Reworking a Helical Minibinder for a STAS/SEC14 Domain Protein

The target is a STAS/SEC14 domain-containing protein from Hymenobacter.

Target sequence: MCSDELEYIREVPGLKVSYDQTNQWLYADWYGEHTPESSAVACQLMLEVAQERRCAKILNDNSNITHSTARITDVGWQWMRDIYASGVYYFVWVSPTSAMDEQMRENALRSSGRPFVVTFPDLASACSWLLRQVVSKEQVGE

Starting binder sequence: QDLDNLSNSELWKYLLKERRKMVKRMAKEREEAGDDDEEEFEEDVSIAMAFLIFQFFWILQQRQNQ

Predicted structure:
């Protein structure tokens, strides 16, 4: 279970980031209401933690967001570049709406780049998939 | 462009087209600078694809919260 082994790292309003000691990944728990401003601060926290911890896997959980006006634009690609440079290879997104659009999830999977970005409708499915992903020696710097 | 009026399929095609434009710009800037690091360029292209998928999921999530 993801929550049993979480080591608290840092929090900003609307995002708590923890390290899952059993599964060795970062867990990003988004919650509450978000604006473009609060989401930018939260994304910066994720990047800072990724740079400090050098985890290959991030489990990004949006299931506790209650409302959001946040938008991501083309300027956010530099954030993704920095996330990948931090050693993140798998970025898994938990979004309750994903189950309703499985064909689109499959299309995104076939087109995914680096990091590998995928979505699941629930936390259990995301955890199961992420557990099975192999981190190569190239990713861990051997 | 008003992305809220696009169907999910139209949104995907739009974002994919925007990725192609970004890749063309990166290639042109690289050529003009005389940069021949092919591995770094291919990596940046791959990251641009991951970002467009990220944008796609972000917008879909907002649509479903209405």
């Amino acid at each position: 279970m993801c929550s049993d082994e979480l080591e608290y790292i840092r929090e900003v309003p609307g995002l708590k980031v923890s390290y899952d000691q059993t599964n060795q990944w970062l867990y990003a728990d988004w919650y509450g209401e978000h604006t473009p401003e609060s989401s930018a601060v939260a994304c910066q926290l994720m990047l800072e933690v990724a740079q400090e911890r050098r985890c290959a896997k991030i489990l990004n959980d949006n299931s506790n967001i209650t409302h959001s006006t946040a938008r991501i634009t083309d300027v956010g690609w530099q954030w993704m570049r920095d996330i990948y440079a931090s050693g993140v290879y798998y970025f898994v997104w938990v979004s309750p709406t994903s189950a309703m659009d499985e064909q689109m999830r499959e299309n995104a999977l076939r087109s995914s780049g680096r990091p590998f970005v995928v979505t699941f409708p629930d936390l259990a499915s995301a955890c199961s998939w992420l557990l099975r992903q192999v981190v190569s020696k190239e990713q861990v710097g051997e | 462009q008003d992305l809220d009026n696009l169907s999910n399929s139209e949104l995907w095609k739009y974002l994919l087209k925007e990725r192609r434009k970004m890749v063309k710009r990166m290639a042109k800037e690289r050529e003009e600078a005389g940069d021949d690091d092919e591995e770094e360029f291919e990596e940046d292209v791959s990251i641009a694809m991951a970002f467009l998928i990220f944008q796609f999921f972000w917008i879909l999530q907002q649509r479903q919260n209405q």

Every structure and every outcome described here is computed; no experiment has tested any of them.

The first candidate carries Arg20→Lys/Ser46→Gly. The binder bearing both substitutions is predicted to stick to the target better than the starting design, and it becomes the current lead. Binder residue 20, in helix 1, has no steady target contact before or after. In helix 2, Ser46 bonds to the backbone of target Arg114 through both its own backbone and its side chain; Gly46 keeps only the backbone-to-backbone hydrogen bond. Perhaps that remaining bond is enough here, but the pair does not show which substitution helps.

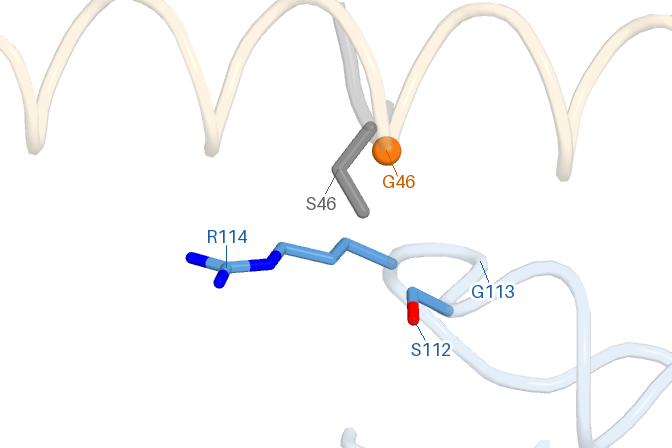
Close-up of Ser46→Gly on the binder, with the old side chain in gray, the new residue in orange and target residues Ser112, Gly113 and Arg114 in blue. Dashes in these pictures mark polar contacts in a single prediction; the discussion ignores those that don't recur across predictions.

The next candidate is Ile47→Val/Met49→Phe, both in helix 2. Bottom line on the pair: predicted binding is unaffected, and the current lead stays. Ile47 rests against target Trp77, Met80 and Arg81. The shorter Val47 gives up Trp77 but reaches Tyr84 and Arg114, while residue 49 touches Ser111 in either form. Contacts lost and gained may roughly cancel, since both substitutions keep hydrophobic side chains in place.

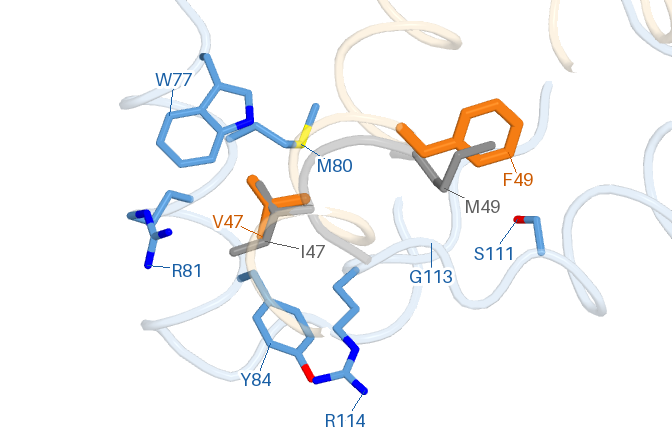
Close-up of Ile47→Val and Met49→Phe on the binder, near target residues Trp77, Met80, Arg81, Tyr84, Ser111, Gly113 and Arg114.

Ile53→Val follows, further along helix 2. Applied to this binder, it is predicted to be detrimental to binding the target, so it is not carried forward. Ile53 lies against target Met100, Ala108 and Val117; Val53 keeps Met100 and Val117 but loses Ala108. The likely reason is size, as the smaller side chain covers less of this hydrophobic patch. Elsewhere, binder Asp4 loses its salt bridge with target Arg71, and Gln61 loses its contacts with Asn62.

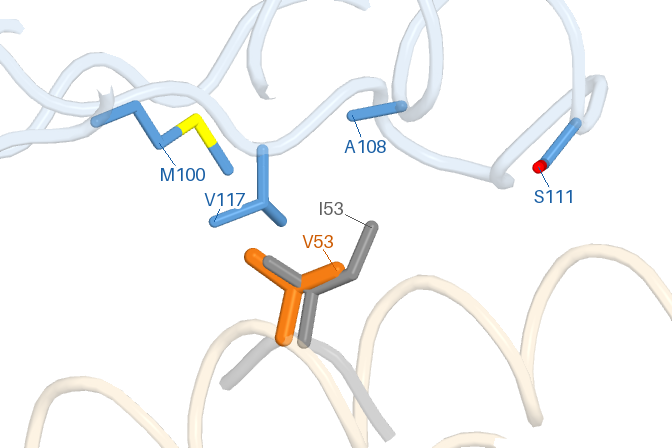
Close-up of Ile53→Val on the binder, with target residues Met100, Ala108, Ser111 and Val117.

Gln64→Glu changes a residue near the end of helix 2. It is a predicted gain for binding, and the new sequence becomes the current lead. Gln64 sits against target Thr97, and so does Glu64. The substitution adds a negative charge to a side chain of similar size, yet no new salt bridge or hydrogen bond appears. The contacts therefore do not explain the improvement.

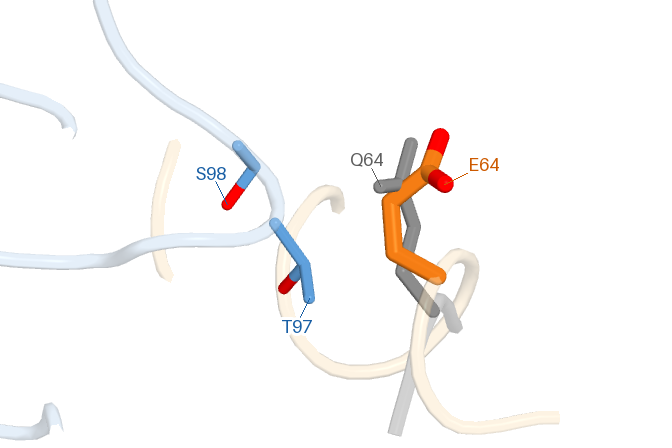
Close-up of Gln64→Glu on the binder, beside target residues Thr97 and Ser98.

Leu16→Gln/Ile53→Tyr comes next. When the two are applied together, contact with the target should strengthen, according to the prediction, and this candidate takes over as the current lead. Residue 16, in helix 1, has no steady target contact in either form. At position 53, Ile touches target Ala108 and Val117, whereas Tyr also reaches Met100 and Met104 and forms a side-chain hydrogen bond to the backbone of Ala108. The larger aromatic ring plausibly helps by covering more surface, though the pair alone cannot divide the credit.

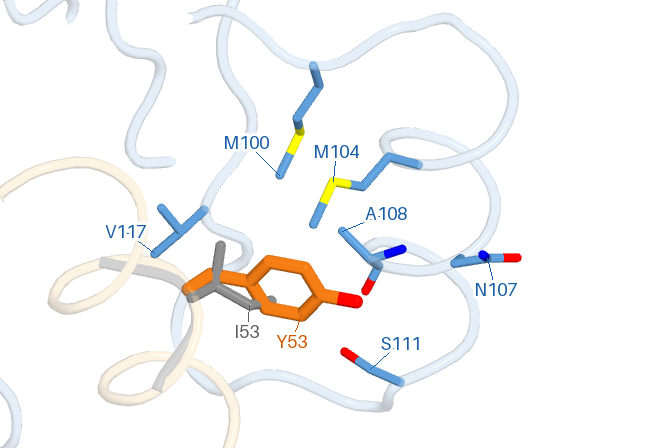
Close-up of Ile53→Tyr on the binder, with target residues Met100, Met104, Asn107, Ala108, Ser111 and Val117.

Trp58→Gln alters a large aromatic residue in helix 2. The binder bearing it is predicted to stick to the target far worse than the current lead, which remains in place. Trp58 spreads over target Ser39, Cys43, Arg71, Ile72, Val75 and Trp93, and its side chain bonds to the backbone of Ala70. Gln58 preserves that hydrogen bond and touches Arg71, Ile72 and Trp93, but loses the other three. This suggests that the hydrogen bond cannot make up for the missing aromatic surface.

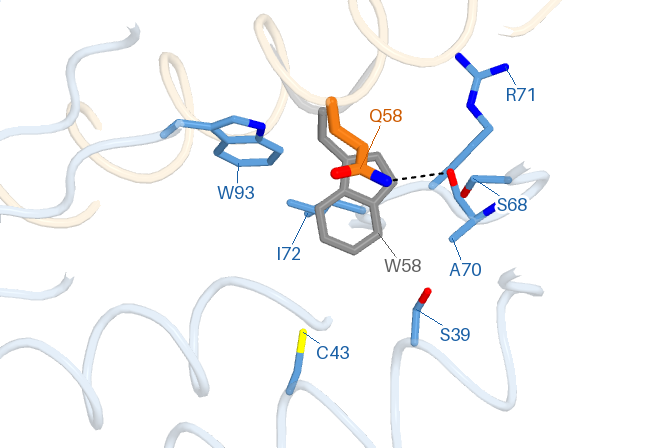
Close-up of Trp58→Gln on the binder, with target residues Ser39, Cys43, Ser68, Ala70, Arg71, Ile72 and Trp93.

Tyr53→Val returns to position 53, now starting from tyrosine. Bottom line on Tyr53→Val: poorer predicted binding, and no change of lead. Of tyrosine's contacts with target Met100, Met104, Ala108 and Val117, only the one with Val117 survives, and the hydrogen bond to the backbone of Ala108 disappears. A small aliphatic side chain probably leaves too much of this surface uncovered.

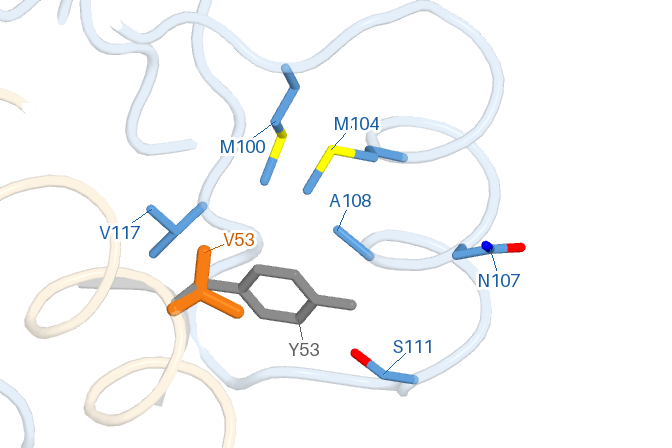
Close-up of Tyr53→Val on the binder, with target residues Met100, Met104, Asn107, Ala108, Ser111 and Val117.

Tyr53→Ile tests a somewhat larger aliphatic residue at the same place. Applied to this binder, it too is predicted to be detrimental to binding the target, and it is set aside. Ile53 holds on to Ala108 and Val117 but loses both methionines and the hydrogen bond. Because Gln16 stays in place, this comparison isolates position 53: in this background, tyrosine is predicted to serve better than isoleucine, plausibly through its greater reach and its polar group.

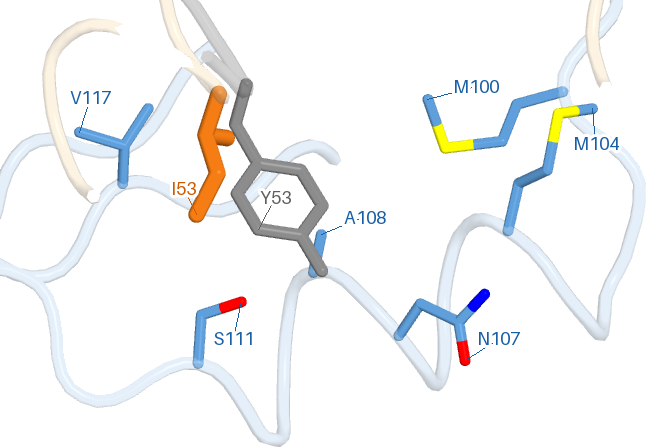
Close-up of Tyr53→Ile on the binder, with target residues Met100, Met104, Asn107, Ala108, Ser111 and Val117.

Ala50→Val enlarges a small helix 2 residue. It is a large predicted loss for binding, so alanine is retained. Ala50 nestles against target Met80 and Pro115. With valine, the model cannot place the complex reliably, and no new contacts can be read. One inference is that there is little room here for a bulkier side chain.

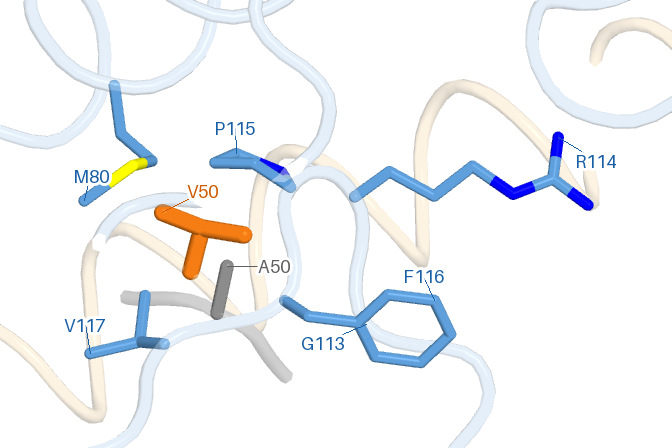
Close-up of Ala50→Val on the binder, laid onto the earlier design's pose, with target residues Met80, Gly113, Arg114, Pro115, Phe116 and Val117.

Gln1→Trp/Asp44→Trp places tryptophan at two sites. When both are applied, contact with the target should weaken, by this prediction, and the current lead holds. Residue 1, in the loop before helix 1, has no steady target contact in either form. In helix 2, Asp44 makes a salt bridge with target Arg81; Trp44 instead lies against Trp77. Losing the charge pairing may cost more than the new aromatic contact returns, although the substitutions are not separated.

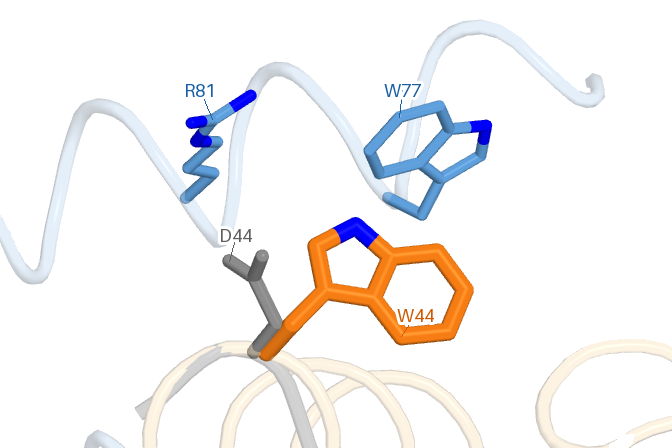
Close-up of Asp44→Trp on the binder, with target residues Trp77 and Arg81.

Leu60→Tyr affects the later part of helix 2. The binder bearing it is predicted to stick to the target far worse than the current lead and is not kept. Leu60 rests on target Ser98, while Tyr60 only grazes Thr97. Nearby, binder Phe57 also loses Ser98, though it gains Val117 and Val118. The bulkier, more polar side chain seems not to settle where leucine did.

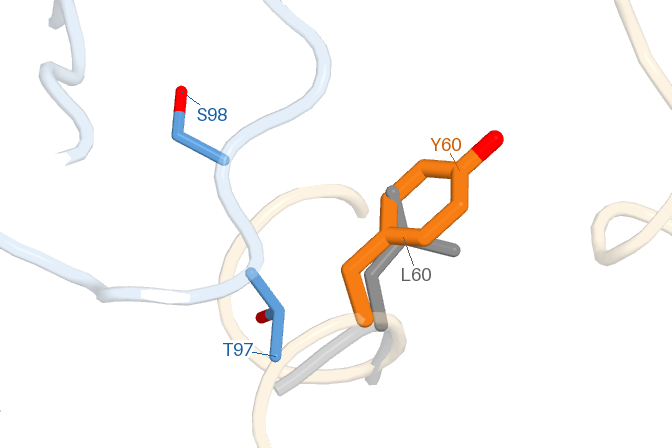
Close-up of Leu60→Tyr on the binder, with target residues Thr97 and Ser98.

Asp4→Leu/Trp58→Lys changes both ends of the interface. Bottom line on the pair: much poorer predicted binding, with the lead unchanged. Asp4, in the loop before helix 1, forms a salt bridge with target Arg71, which leucine cannot do. Lys58 replaces the broad tryptophan with a flexible, positively charged chain, an awkward neighbor for Arg71. No reliable arrangement of the complex emerges, so the damage cannot be assigned to either substitution.

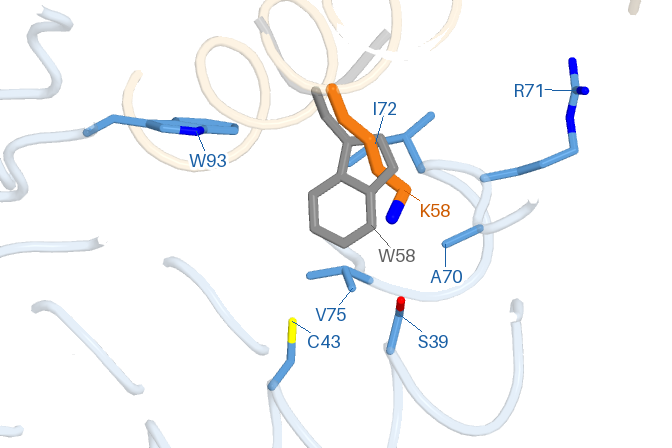
Close-up of Trp58→Lys on the binder, laid onto the earlier design's pose, with target residues Ser39, Cys43, Ala70, Arg71, Ile72, Val75 and Trp93.

Asp44→Leu/Trp58→Gln combines two helix 2 positions. Applied to this binder, the pair is predicted to be strongly detrimental to binding the target, and it is dropped. Leucine removes the charge that pairs with target Arg81, and glutamine removes tryptophan's aromatic surface. The model again gives no dependable pose. Trp58→Gln alone was already predicted to be far worse, so it could account for much of the loss; the share due to Asp44→Leu remains unknown.

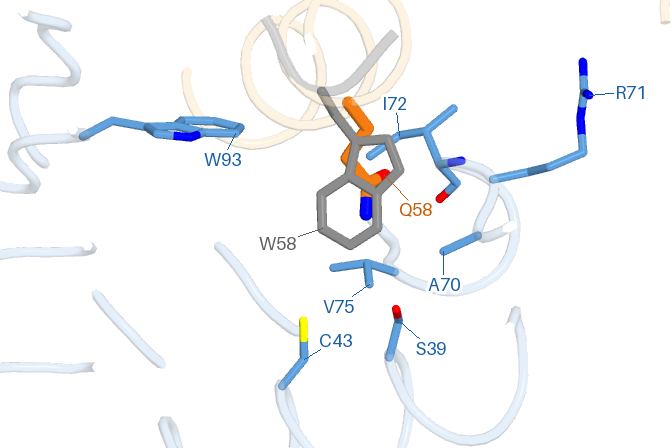
Close-up of Trp58→Gln on the binder, laid onto the earlier design's pose, with target residues Ser39, Cys43, Ala70, Arg71, Ile72, Val75 and Trp93.

Asp44→Gln/Gln61→Ser trims charge at one site and length at another. The pair is a predicted loss for binding, and the lead stands. Gln44 cannot replace the salt bridge with target Arg81 and merely brushes Trp77. Gln61 hydrogen-bonds to Asn62 and Trp93, but the shorter Ser61 has only slight contact with Trp93, Ser95 and Ser98. Lost polar interactions are a reasonable explanation, without showing which site matters more.

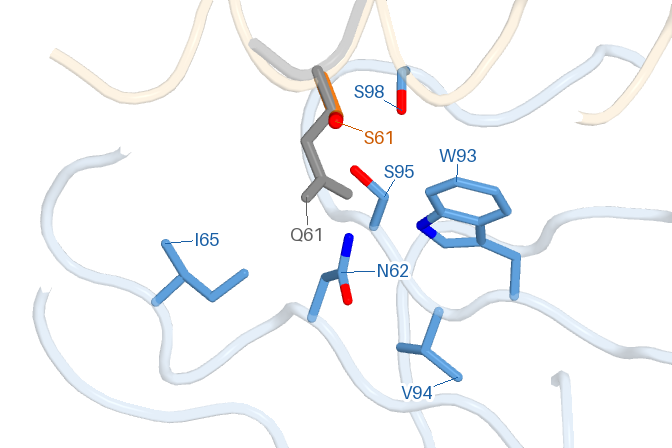
Close-up of Gln61→Ser on the binder, with target residues Asn62, Ile65, Trp93, Val94, Ser95 and Ser98.

Glu42→Ala removes a negative charge near the start of helix 2. When it is applied, contact with the target should persist essentially unchanged, as predicted, and the current lead is retained. Both Glu42 and Ala42 lie at the fringe of target Arg114, with only marginal contact. Since glutamate forms no salt bridge there, its charge probably contributes little.

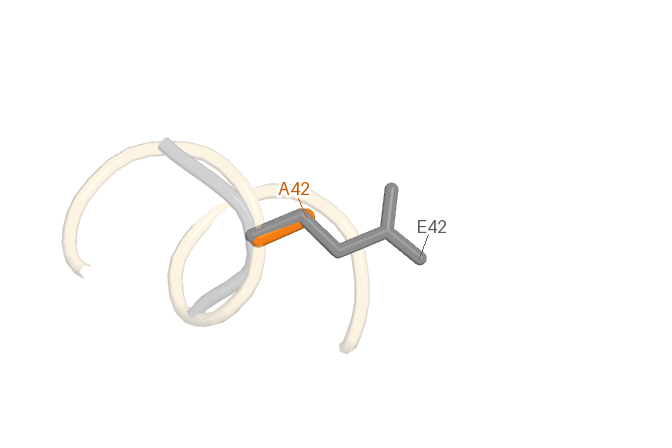
Close-up of Glu42→Ala on the binder, where no target residue is close enough to be drawn.

Phe57→Val shrinks an aromatic residue in helix 2. The binder bearing it is predicted to stick to the target worse than the current lead, so phenylalanine stays. Phe57 touches target Trp93, Ser98, Ala99, Met100, Met104 and Thr119; Val57 reaches only Trp93 and Thr119. The loss of hydrophobic coverage is the likely reason.

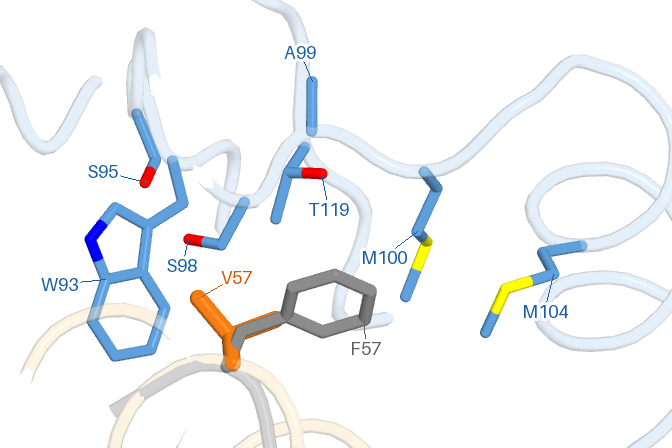
Close-up of Phe57→Val on the binder, with target residues Trp93, Ser95, Ser98, Ala99, Met100, Met104 and Thr119.

Ala48→Leu enlarges a hydrophobic residue in helix 2. Bottom line on Ala48→Leu: improved predicted binding, and a new current lead. Both residues lie against target Trp77, but leucine offers it a larger hydrophobic surface, which may explain the gain. Around it, binder Met49 picks up Gly113, Ala50 picks up Arg114 and Phe51 picks up Ile72, while Met26 in helix 1 loses its contact with Trp77.

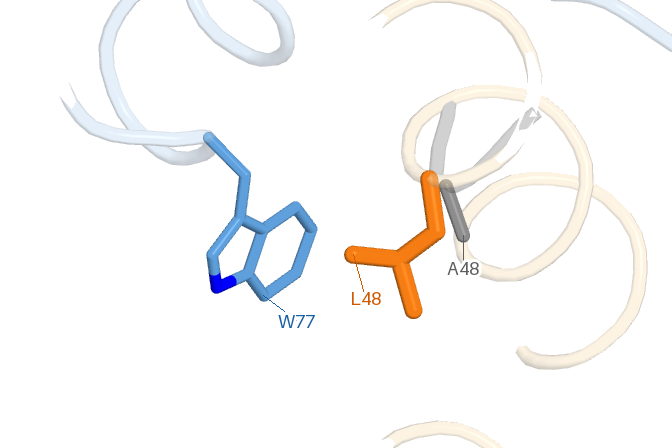
Close-up of Ala48→Leu on the binder, beside target residue Trp77.

Ile47→Asp puts a charge where a hydrophobic side chain sits. Applied to this binder, it is predicted to be strongly detrimental to binding the target, and it is rejected. Ile47 lies against target Trp77, Met80 and Arg81. With aspartate, no trustworthy pose is found. Although Arg81 is nearby, a negative charge is probably a poor exchange for the hydrophobic contact with Trp77 and Met80.

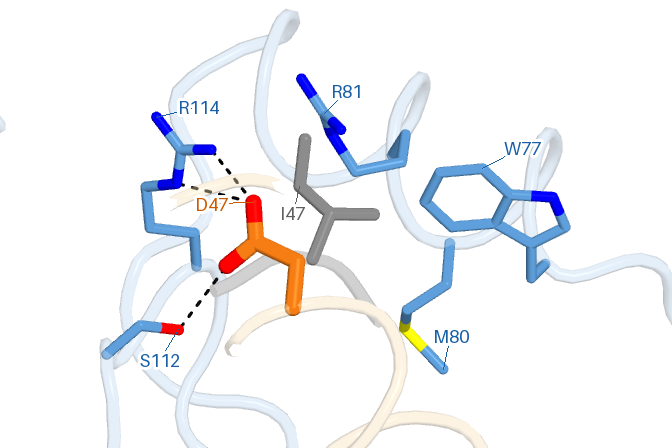
Close-up of Ile47→Asp on the binder, with target residues Trp77, Met80, Arg81, Ser112 and Arg114.

Phe51→Tyr/Gln66→Tyr introduces two tyrosines. The pair is a large predicted loss for binding and is not carried forward. In helix 2, Phe51 touches target Ile72, Val75, Gly76 and Trp77; Tyr51 loses Ile72 and Val75 but gains Met80. In the loop after helix 2, Tyr66 gains contact with His67 and a side-chain hydrogen bond to the backbone of Ser68. Adding a polar hydroxyl to a hydrophobic site may outweigh those gains, but the two effects are not isolated.

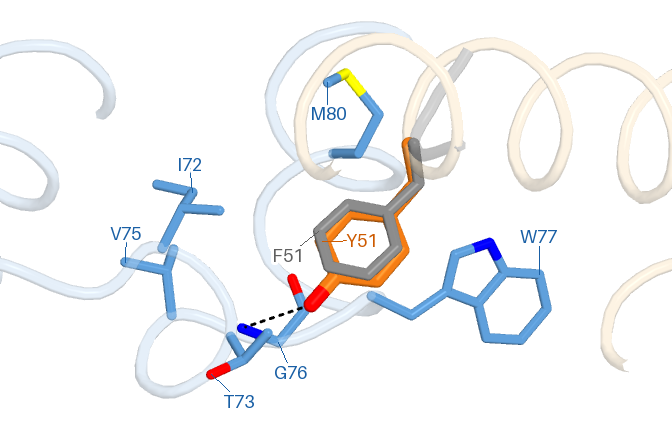
Close-up of Phe51→Tyr on the binder, with target residues Ile72, Thr73, Val75, Gly76, Trp77 and Met80.

The best design overall is the one that gained Ala48→Leu. Compared with the start, it also carries Leu16→Gln, Arg20→Lys, Ser46→Gly, Ile53→Tyr and Gln64→Glu, and it is predicted to bind far better.

Final binder sequence: QDLDNLSNSELWKYLQKERKKMVKRMAKEREEAGDDDEEEFEEDVGILMAFLYFQFFWILQQRENQ

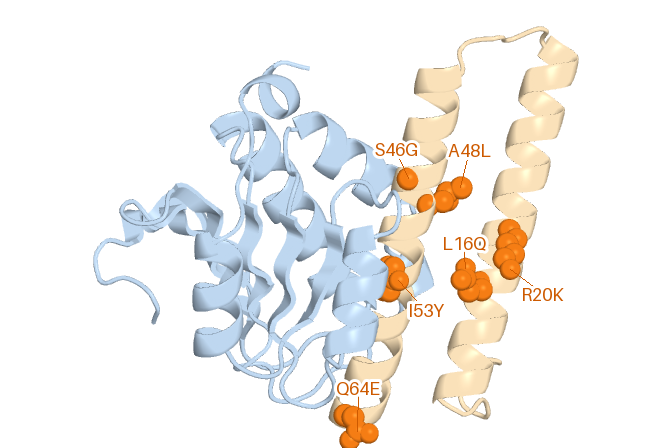
The whole final complex, with the target in pale blue, the binder in pale orange and the side chains that differ from the start shown as orange spheres.

What this target wants, as far as the predictions show, is one binder helix with a broad hydrophobic face and polar contacts around it. They most clearly favor tryptophan at 58, which covers Ile72, Trp93 and their neighbors; neither glutamine nor lysine is a promising replacement. Position 53 favors tyrosine over valine or isoleucine, and position 57 favors phenylalanine over valine. Position 47 needs a hydrophobic side chain: valine appears tolerable alongside Met49→Phe, but aspartate does not. Leucine suits 48, against Trp77, and 60, beside Ser98. Alanine suits 50, where valine is predicted to be harmful. Phenylalanine at 51 looks worth keeping, though its tyrosine variant was tried only with another change.

Around that face, the predictions favor keeping Asp44 opposite Arg81: tryptophan, leucine and glutamine all accompany losses there, but always beside a second substitution. Gln61 likewise looks useful for its hydrogen bonds, with the same doubt. Glycine at 46 is compatible with the backbone bond to Arg114, although its own benefit is unproven. Glutamate at 64 is favored for reasons the contacts do not reveal, while Glu42 seems dispensable. Above all, avoid shrinking the large aromatics, placing charge against Trp77 and Met80, or adding bulk at position 50.